# Side-chain substitutions in an antibody Fv against a bacterial DUF1508 domain-containing protein

The site on this bacterial DUF1508 domain-containing protein poses a problem of mixed chemistry. Acidic and basic side chains surround small nonpolar patches, beside a strand with exposed backbone groups. A binder must cover the nonpolar surface while replacing the hydrogen bonds that polar groups otherwise make with water. All structures and binding outcomes described here are computed predictions, not measurements.

The target sequence is: MFNFQFFLISKPIISIMGKFVISTRKNGEVQFNLKAGNGEVILASEGYSAKTSALNGIESVRKNASDDNRYERKESKNGKFMFNLKASNGQVIGTSELYESASGRDKGIESVKRNAPDATIDDQTA

The starting Fv, which is the first lead, is: VH: QVQLVQSGAEVKKPGSSVKVSCKASGGTLLLDRVSWVRQAPGQGLEYLGWIYFFSDFTKYNEKFKGRVTITADKSTSTAYMELSSLRSEDTAVYYCAREPMYYLSGETPKAYWGQGTMVTVSS VL: DVVMTQSPLSLPVTLGQPASISCRSSQSLLGDYDTPSLYWFQQRPGQSPRRLIYKVSNRDSGVPDRFSGSGSGTDFTLKISRVEAEDVGVYYCMQSQYGRFTFGQGTKLEIK

The predicted pose of the binder on its target:
């Protein structure tokens, strides 16, 4: 039994906040995802060989997220919409999911801008 | 246990600058964000800005943009707040606070506060 | 700029009774899917400020469960279910949703 008992047990489920989640891929690479307050992944990294590289990537996302010039708006082969966030050196530091519309993609960009500067880092690589 | 120890009280003249230090004791600030808040005598709180120690990424309250500089020295686990072009209105107690931004899953993050530094600006 | 208005400014309460502090923003603290960047701080007499609540409703570590936060849009509330002597102090709401961070003017909680 889960959510129904929270009233009697006293501890509420923590509100979903925007956060970076660091995890280990099956191949041993370390990856981060930025999640919005609703739990949706709004930006995903590539795999890194070391956790320190993933942490550097997260901090690069924080620094660059507010600068609209760092977003590369793209269409996929199937006509869907996506974006990349780039560091100042042009390196892609995160990639969006596919969106059905340019408007949806642009809302995703705004979500990254809002969440990245203040999101905590949940390290699940234990 | 992390503790934040701030530098001592200062008396400054208008037009000068002050630099307040905030040193972590019993731990490190590397994966944390340090915030600065001030309180004028008999007044409410006023937020100055923050810094992420890992990246030196800073953000300032736009009210103070151009006058406040927040920096970090990772080797000594010390944050600094420098306020320039001081005015009598800048007389306040200045506080630093640690905001843990990195944690293992299931942990509850805890903020720590410095003891405050009184800065008095008078001619 | 977003103005944060607290009420009441002075809150005398009998020990063991509930207390409620309101914080209203001059514009909506909206996010599509996101919890607003709305915080509550406590400052006991002669002490440094302490953050109690972050992102509307999340208690910081070590904050008793008698403290709870709620709200959305322009209206936010801090509740203390049973006031204790140690709760005396000034309570501030703060928003960081927009670039200029702003505090409410504070609510002084006193024991009758």
């Amino acid at each position: 039994m889960f959510n129904f008992q929270f009233f009697l047990i006293s501890k509420p489920i923590i509100s979903i906040m925007g956060k970076f989640v660091i995890s280990t891929r099956k191949n041993g690479e370390v990856q981060f995802n930025l999640k919005a307050g609703n739990g949706e992944v709004i930006l995903a990294s590539e795999g890194y060989s070391a956790k320190t590289s993933a942490l550097n990537g997260i901090e690069s996302v924080r620094k660059n997220a507010s600068d609209d010039n760092r977003y590369e708006r793209k269409e996929s082969k199937n006509g869907k919409f996506m974006f990349n966030l780039k560091a100042s050196n042009g390196q892609v530091i995160g990639t969006s999911e596919l969106y059905e519309s340019a408007s949806g993609r642009d809302k995703g960009i705004e979500s990254v801008k809002r969440n990245a500067p203040d999101a905590t880092i949940d390290d699940q690589t234990a | 246990q992390v503790q934040l120890v701030q530098s001592g009280a200062e008396v400054k003249k208008p037009g000068s600058s002050v630099k307040v230090s905030c040193k972590a004791s019993g731990g490190t600030l590397l994966l944390d964000r340090v915030s600065w808040v001030r309180q004028a005598p008999g007044q409410g709180l006023e937020y100055l800005g923050w810094i992420y120690f890992f990246s030196d990424f800073t953000k300032y309250n736009e009210k103070f943009k151009g006058r406040v500089t927040i920096t970090a020295d990772k080797s000594t686990s010390t944050a600094y707040m420098e306020l320039s072009s001081l005015r009598s209105e800048d007389t306040a107690v200045y506080y630093c606070a640690r905001e843990p931004m990195y944690y293992l899953s299931g942990e509850t993050p805890k903020a720590y506060w410095g003891q405050g530094t009184m800065v008095t600006v008078s001619s | 700029d977003v103005v944060m208005t607290q009420s009441p400014l002075s809150l005398p309460v009998t020990l063991g009774q509930p207390a409620s502090i309101s914080c209203r923003s001059s514009q909506s603290l909206l996010g599509d899917y996101d919890t607003p960047s709305l915080y509550w701080f406590q400052q006991r007499p002669g002490q440094s400020p302490r953050r109690l609540i972050y992102k509307v409703s999340n208690r910081d570590s070590g904050v008793p469960d008698r403290f709870s936060g709620s709200g959305s849009g322009t209206d936010f509330t801090l509740k203390i279910s049973r006031v204790e002597a140690e709760d005396v102090g000034v309570y501030y709401c703060m928003q960081s949703q927009y670039g200029r961070f702003t505090f409410g003017q504070g609510t002084k909680l006193e024991i009758k």

Residues are numbered sequentially along each chain, not by an antibody convention.

Round 1. Aspartate in place of heavy-chain Phe57 is paired with serine in place of light-chain Thr35. The phenylalanine lies against target Arg62, Lys63 and Pro117; the threonine grazes target Ser15 and Ile16. Predicted binding is far weaker. The serine hydrogen-bonds to target Ser15, but the aspartate scarcely reaches target Lys63, and heavy-chain Tyr52 loses its hydrogen bond to target Arg62. Lost ring packing probably outweighs the new bond.

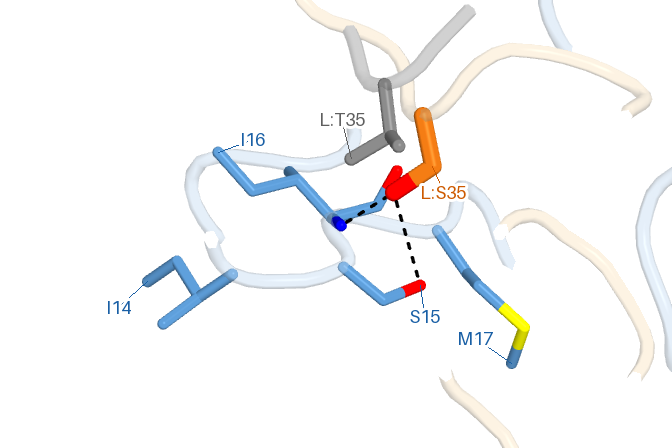
Serine in place of light-chain Thr35 near target Ser15 and Ile16, with the old side chain gray, the new orange and target residues blue. Throughout, dashed lines are the polar contacts of just the one model drawn; a bond that most other predictions lack is treated as absent in the text.

Round 2. Arginine and lysine stand in place of heavy-chain Tyr102 and Tyr103. The first tyrosine contacts target Leu55 and Ile121 and hydrogen-bonds to Asp123; the second covers target Thr120 and pairs with the strand backbone. The variant comes out far behind in the prediction. It has no reliable binding geometry, perhaps because flexible cations cannot reproduce aromatic packing.

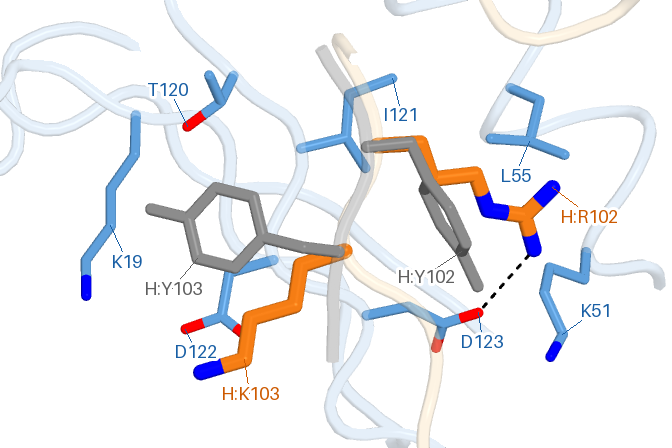
Arginine and lysine in place of heavy-chain Tyr102 and Tyr103, near target Leu55, Thr120 and Asp123.

Round 3. The heavy chain takes glycine in place of Ser55, which hydrogen-bonds to target Glu59, and phenylalanine in place of Tyr102, which does so to target Asp123. Predicted affinity falls sharply, and the Fv's placement becomes uncertain. Each substitution removes a hydroxyl facing a carboxylate, so either may be responsible.

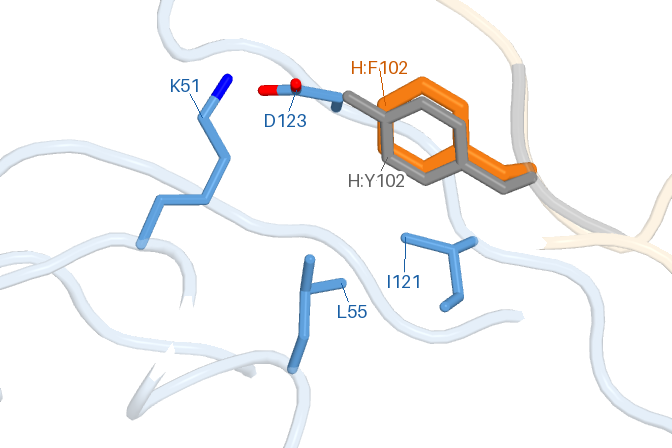
Phenylalanine in place of heavy-chain Tyr102, near target Leu55, Ile121 and Asp123.

Round 4. Serine in place of heavy-chain Phe54 accompanies glutamate in place of heavy-chain Phe57. Between them, these rings cover target Asn56, Glu59, Arg62, Lys63 and Pro117. The result is far inferior by the score. Both replacements make only glancing contact, suggesting that this helix, although charged, favors broad packing surfaces.

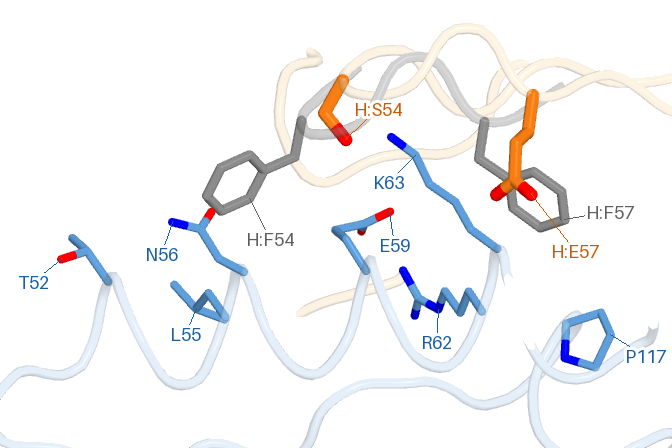
Serine and glutamate in place of heavy-chain Phe54 and Phe57, near target Glu59, Arg62 and Lys63.

Round 5. The heavy chain receives asparagine in place of Arg33, which forms a salt bridge with target Asp118, and tryptophan in place of Tyr103, which rests on target Thr120. Predicted binding is much weaker, with no dependable arrangement of the complex. Lost charge or added bulk could explain this.

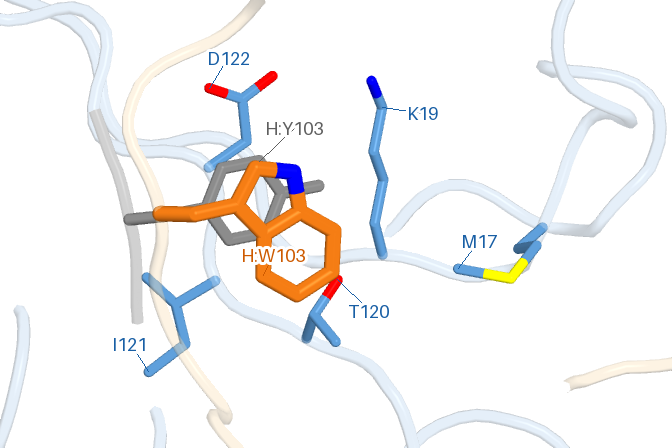
Tryptophan in place of heavy-chain Tyr103, overlaid on the earlier pose near target Thr120 and Asp122.

Round 6. Glutamine and aspartate go in place of heavy-chain Tyr52 and Ser105. The tyrosine hydrogen-bonds to target Arg62 and Pro117; the serine pairs backbones with target Asp123. The variant falls far behind in the prediction, and its contacts cannot be assigned. Removing the ring may cost packing, while the aspartate may repel the acidic strand.

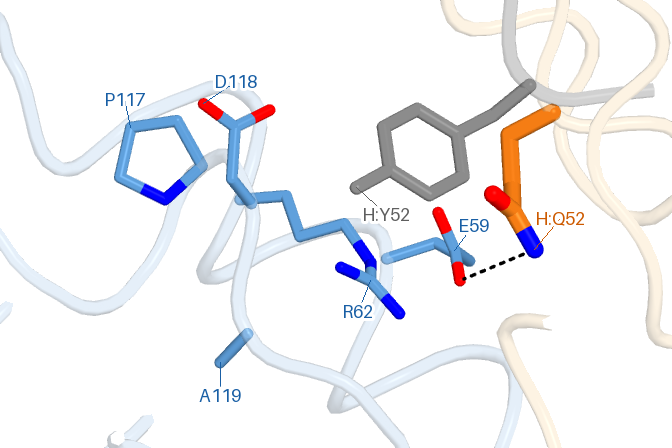
Glutamine in place of heavy-chain Tyr52, near target Arg62 and Pro117.

Round 7. Valine in place of heavy-chain Met101 comes with proline in place of light-chain Arg59. The methionine touches target Asp118 and Thr120; the arginine has no consistent target partner. Predicted affinity is essentially unchanged, and the starting design remains the current lead. Valine loses the packing but keeps a backbone hydrogen bond to target Ile121, so the main chain may matter most here.

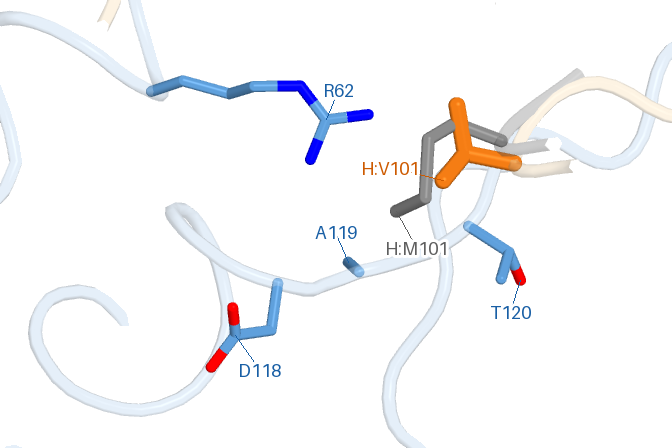
Valine in place of heavy-chain Met101, near target Asp118 and Thr120.

Round 8. Glycine goes in place of heavy-chain Arg33, the partner of target Asp118, and phenylalanine in place of light-chain Tyr33, which brushes target Gly37, Asn38 and Glu40. By the score, this pair is greatly inferior. No convincing binding mode emerges; the missing salt bridge is a plausible cause, though this round does not isolate it.

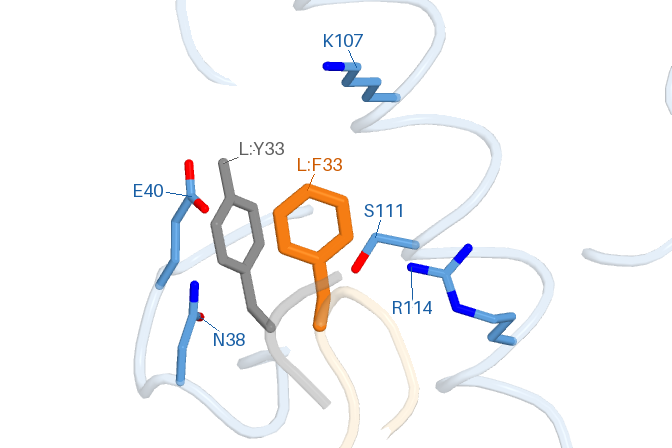
Phenylalanine in place of light-chain Tyr33, near target Asn38 and Glu40.

Round 9. The sole substitution is threonine in place of heavy-chain Arg33, opposite target Asp118. Predicted affinity falls steeply, and the Fv has no well-defined position. Threonine, like asparagine and glycine, is short and neutral, which suggests that the site needs arginine's reach and charge.

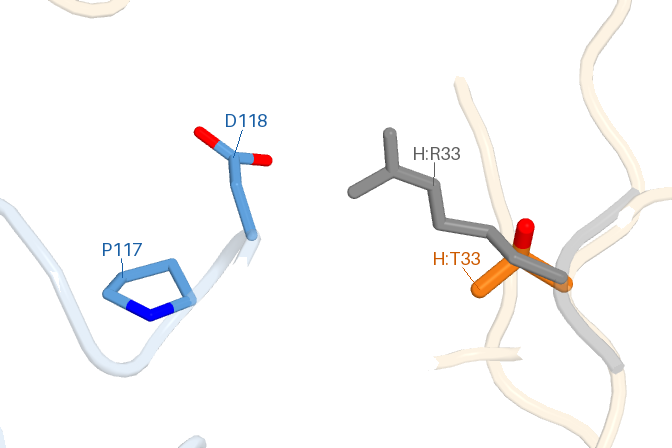
Threonine in place of heavy-chain Arg33, overlaid on the earlier pose near target Pro117 and Asp118.

Round 10. Glutamate in place of heavy-chain Lys110, which has no persistent target contact, joins serine in place of light-chain Thr35, which skims target Ser15 and Ile16. The variant comes out ahead in the prediction and becomes the current lead. Neither new residue steadily engages the target, so the contacts leave the gain unexplained.

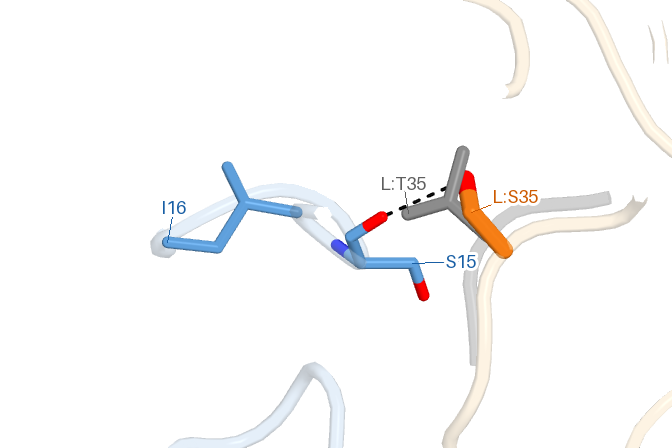
Serine in place of light-chain Thr35, near target Ser15 and Ile16.

Round 11. Glutamine stands in place of heavy-chain Pro100, which lightly touches target Thr120. Predicted binding is stronger, and the substitution is kept. Glutamine's own contact is equally marginal, but heavy-chain Arg33 and Trp50 now engage target Pro117 as heavy-chain Phe57 leaves it, and heavy-chain Tyr103 hydrogen-bonds to target Thr120. Removing proline's backbone constraint may let the loops settle differently.

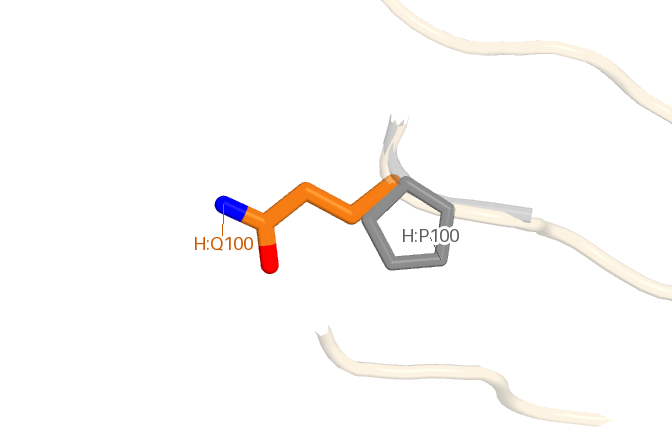
Glutamine in place of heavy-chain Pro100, with no target residue close enough to be drawn.

Round 12. The heavy chain takes aspartate in place of Phe57, now against target Arg62 and Lys63, and arginine in place of Tyr102, against target Leu55, Ile121 and Asp123. Predicted affinity falls far below that of the current lead, and the docking is unresolved. Nominally complementary charges apparently cannot replace this pair of rings.

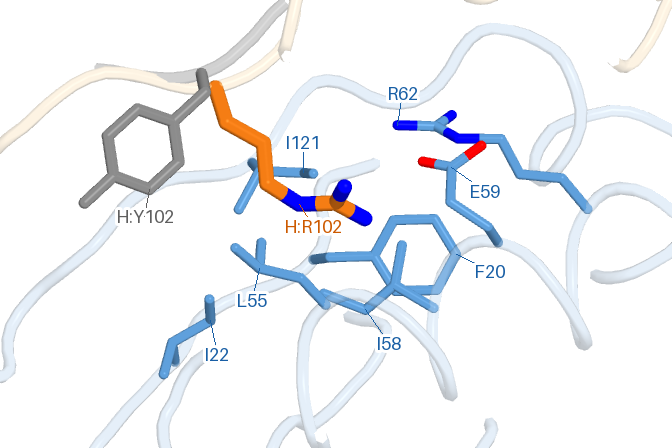
Arginine in place of heavy-chain Tyr102, overlaid on the earlier pose near target Leu55 and Ile121.

Round 13. Tyrosine in place of heavy-chain Phe57, beside target Arg62 and Lys63, accompanies phenylalanine in place of heavy-chain Tyr102, hydrogen-bonded to target Asp123. The exchange is far inferior by the score. Both rings retain their packing, but that hydrogen bond disappears, as do the contacts of heavy-chain Arg33 and Trp50 with target Pro117. Together with round 3, this points to the lost hydroxyl, although the added one may also contribute.

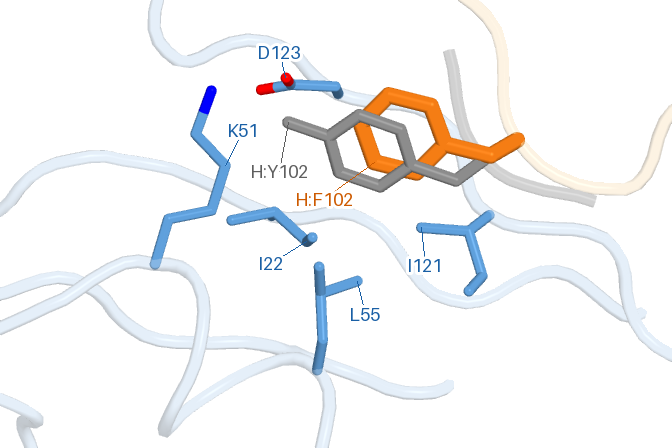
Phenylalanine in place of heavy-chain Tyr102, near target Leu55, Ile121 and Asp123.

Round 14. Leucine goes in place of heavy-chain Ser105, whose backbone pairs with that of target Asp123. Predicted binding is weaker. Leucine only grazes that aspartate and the backbone bond is lost, suggesting that a bulky nonpolar group fits poorly at this end of the strand.

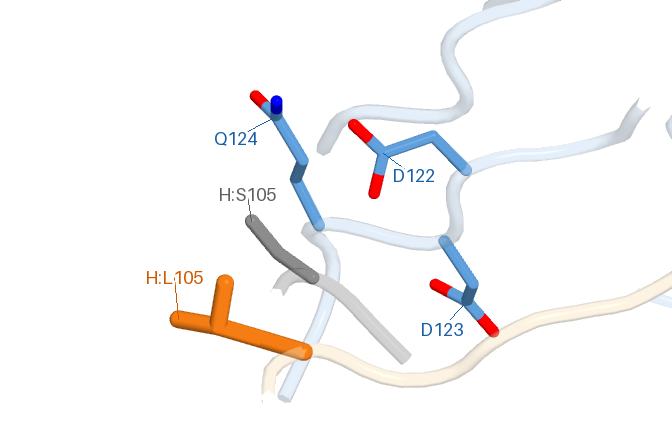
Leucine in place of heavy-chain Ser105, near target Asp122, Asp123 and Gln124.

Round 15. Phenylalanine in place of heavy-chain Leu31, which just reaches target Leu55, is combined with aspartate in place of light-chain Leu30, which lacks a stable target contact. Predicted affinity rises, and both substitutions enter the current lead. The ring settles against target Leu55, and the aspartate's backbone hydrogen-bonds to target Arg114, although some contacts elsewhere lapse. Better nonpolar coverage and a negative charge near arginine may each help.

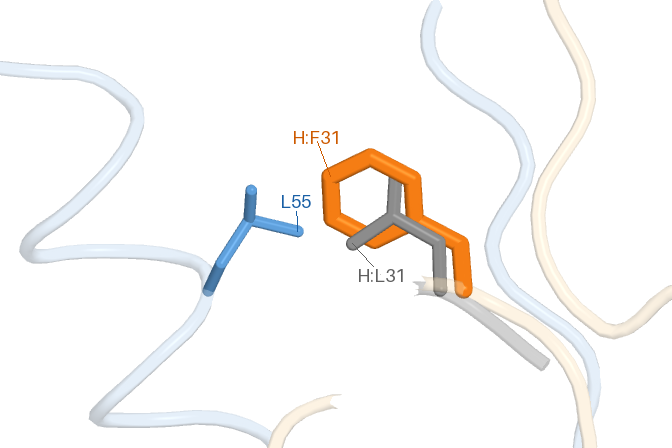
Phenylalanine in place of heavy-chain Leu31, near target Leu55.

Round 16. Histidine in place of heavy-chain Tyr103, which lies along target Thr120, Ile121 and Asp122, is paired with asparagine in place of light-chain Tyr39, which brushes target Met17. The design comes out far behind in the prediction. Histidine keeps the backbone pairing but packs against only target Asp122; the Fv shifts, and heavy-chain Ser55 loses its bond to target Glu59. Either tyrosine may help to set the orientation.

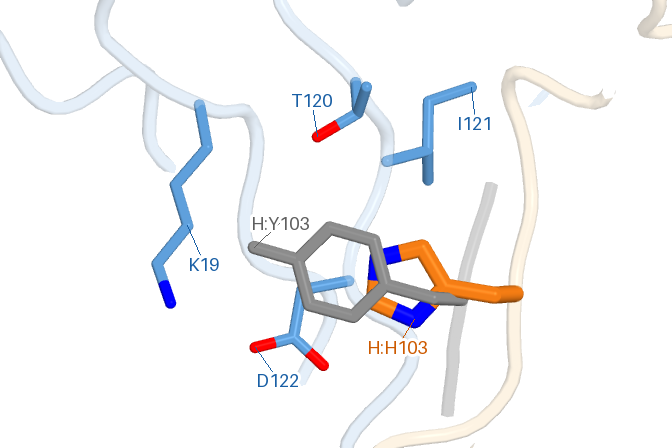
Histidine in place of heavy-chain Tyr103, near target Thr120, Ile121 and Asp122.

Round 17. Histidine goes in place of heavy-chain Tyr102, which contacts target Leu55, Ile121 and Asp123, and isoleucine in place of light-chain Asp30, bonded to target Arg114. Predicted binding is much weaker. Histidine preserves the tyrosine's contacts, including the hydrogen bond, but isoleucine disengages and the Fv moves, losing packing around target Asp118. The smaller ring, the lost light-chain contact or both may be the cause.

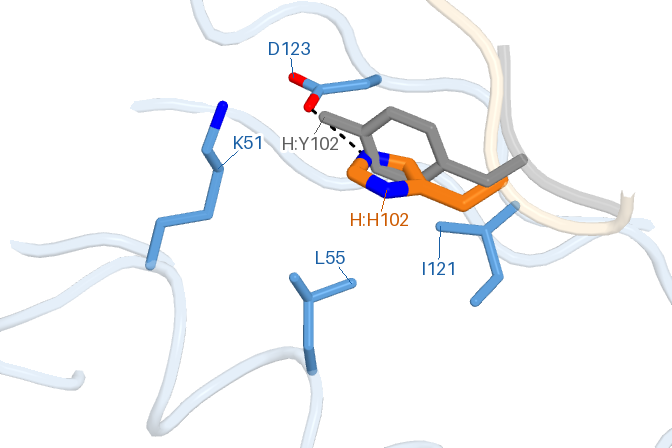
Histidine in place of heavy-chain Tyr102, near target Leu55, Ile121 and Asp123.

The best design overall is that of round 15, whose predicted binding is far stronger than that of the start. It carries heavy-chain Phe31, Gln100 and Glu110 with light-chain Asp30 and Ser35.

Its sequence is: VH: QVQLVQSGAEVKKPGSSVKVSCKASGGTLLFDRVSWVRQAPGQGLEYLGWIYFFSDFTKYNEKFKGRVTITADKSTSTAYMELSSLRSEDTAVYYCAREQMYYLSGETPEAYWGQGTMVTVSS VL: DVVMTQSPLSLPVTLGQPASISCRSSQSLDGDYDSPSLYWFQQRPGQSPRRLIYKVSNRDSGVPDRFSGSGSGTDFTLKISRVEAEDVGVYYCMQSQYGRFTFGQGTKLEIK

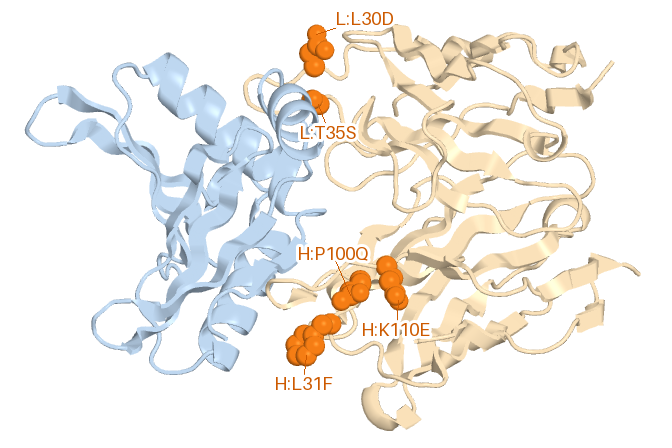
The whole final complex, with the target pale blue, the binder pale orange and side chains that differ from the start as orange spheres.

The predictions favor a binder that combines aromatic coverage with well-placed polar groups. In the heavy chain, the clearest preference is for the long, positive Arg33 opposite target Asp118. Heavy-chain Phe31, Tyr52, Phe54 and Phe57 cover the target helix from Leu55 to Lys63, with heavy-chain Ser55 supplying a hydrogen bond. Heavy-chain residues 101, 103 and 105 pair with the target strand, where the favored loop has tyrosines at 102 and 103, a small serine at 105 and glutamine over proline at 100; position 101 appears more tolerant. Light-chain Asp30, Asp32 and Asp34 offer polar partners to target Arg114, Lys107 and Asn115, while light-chain Tyr33 and Tyr98 lie against the same helix.

The predictions disfavor shortening and neutralizing heavy-chain Arg33, adding nonpolar bulk at heavy-chain position 105, and trading interface rings for charges merely because the target presents the opposite charge. The ring preferences rest on paired substitutions, so they are firmer as a pattern than at any single position.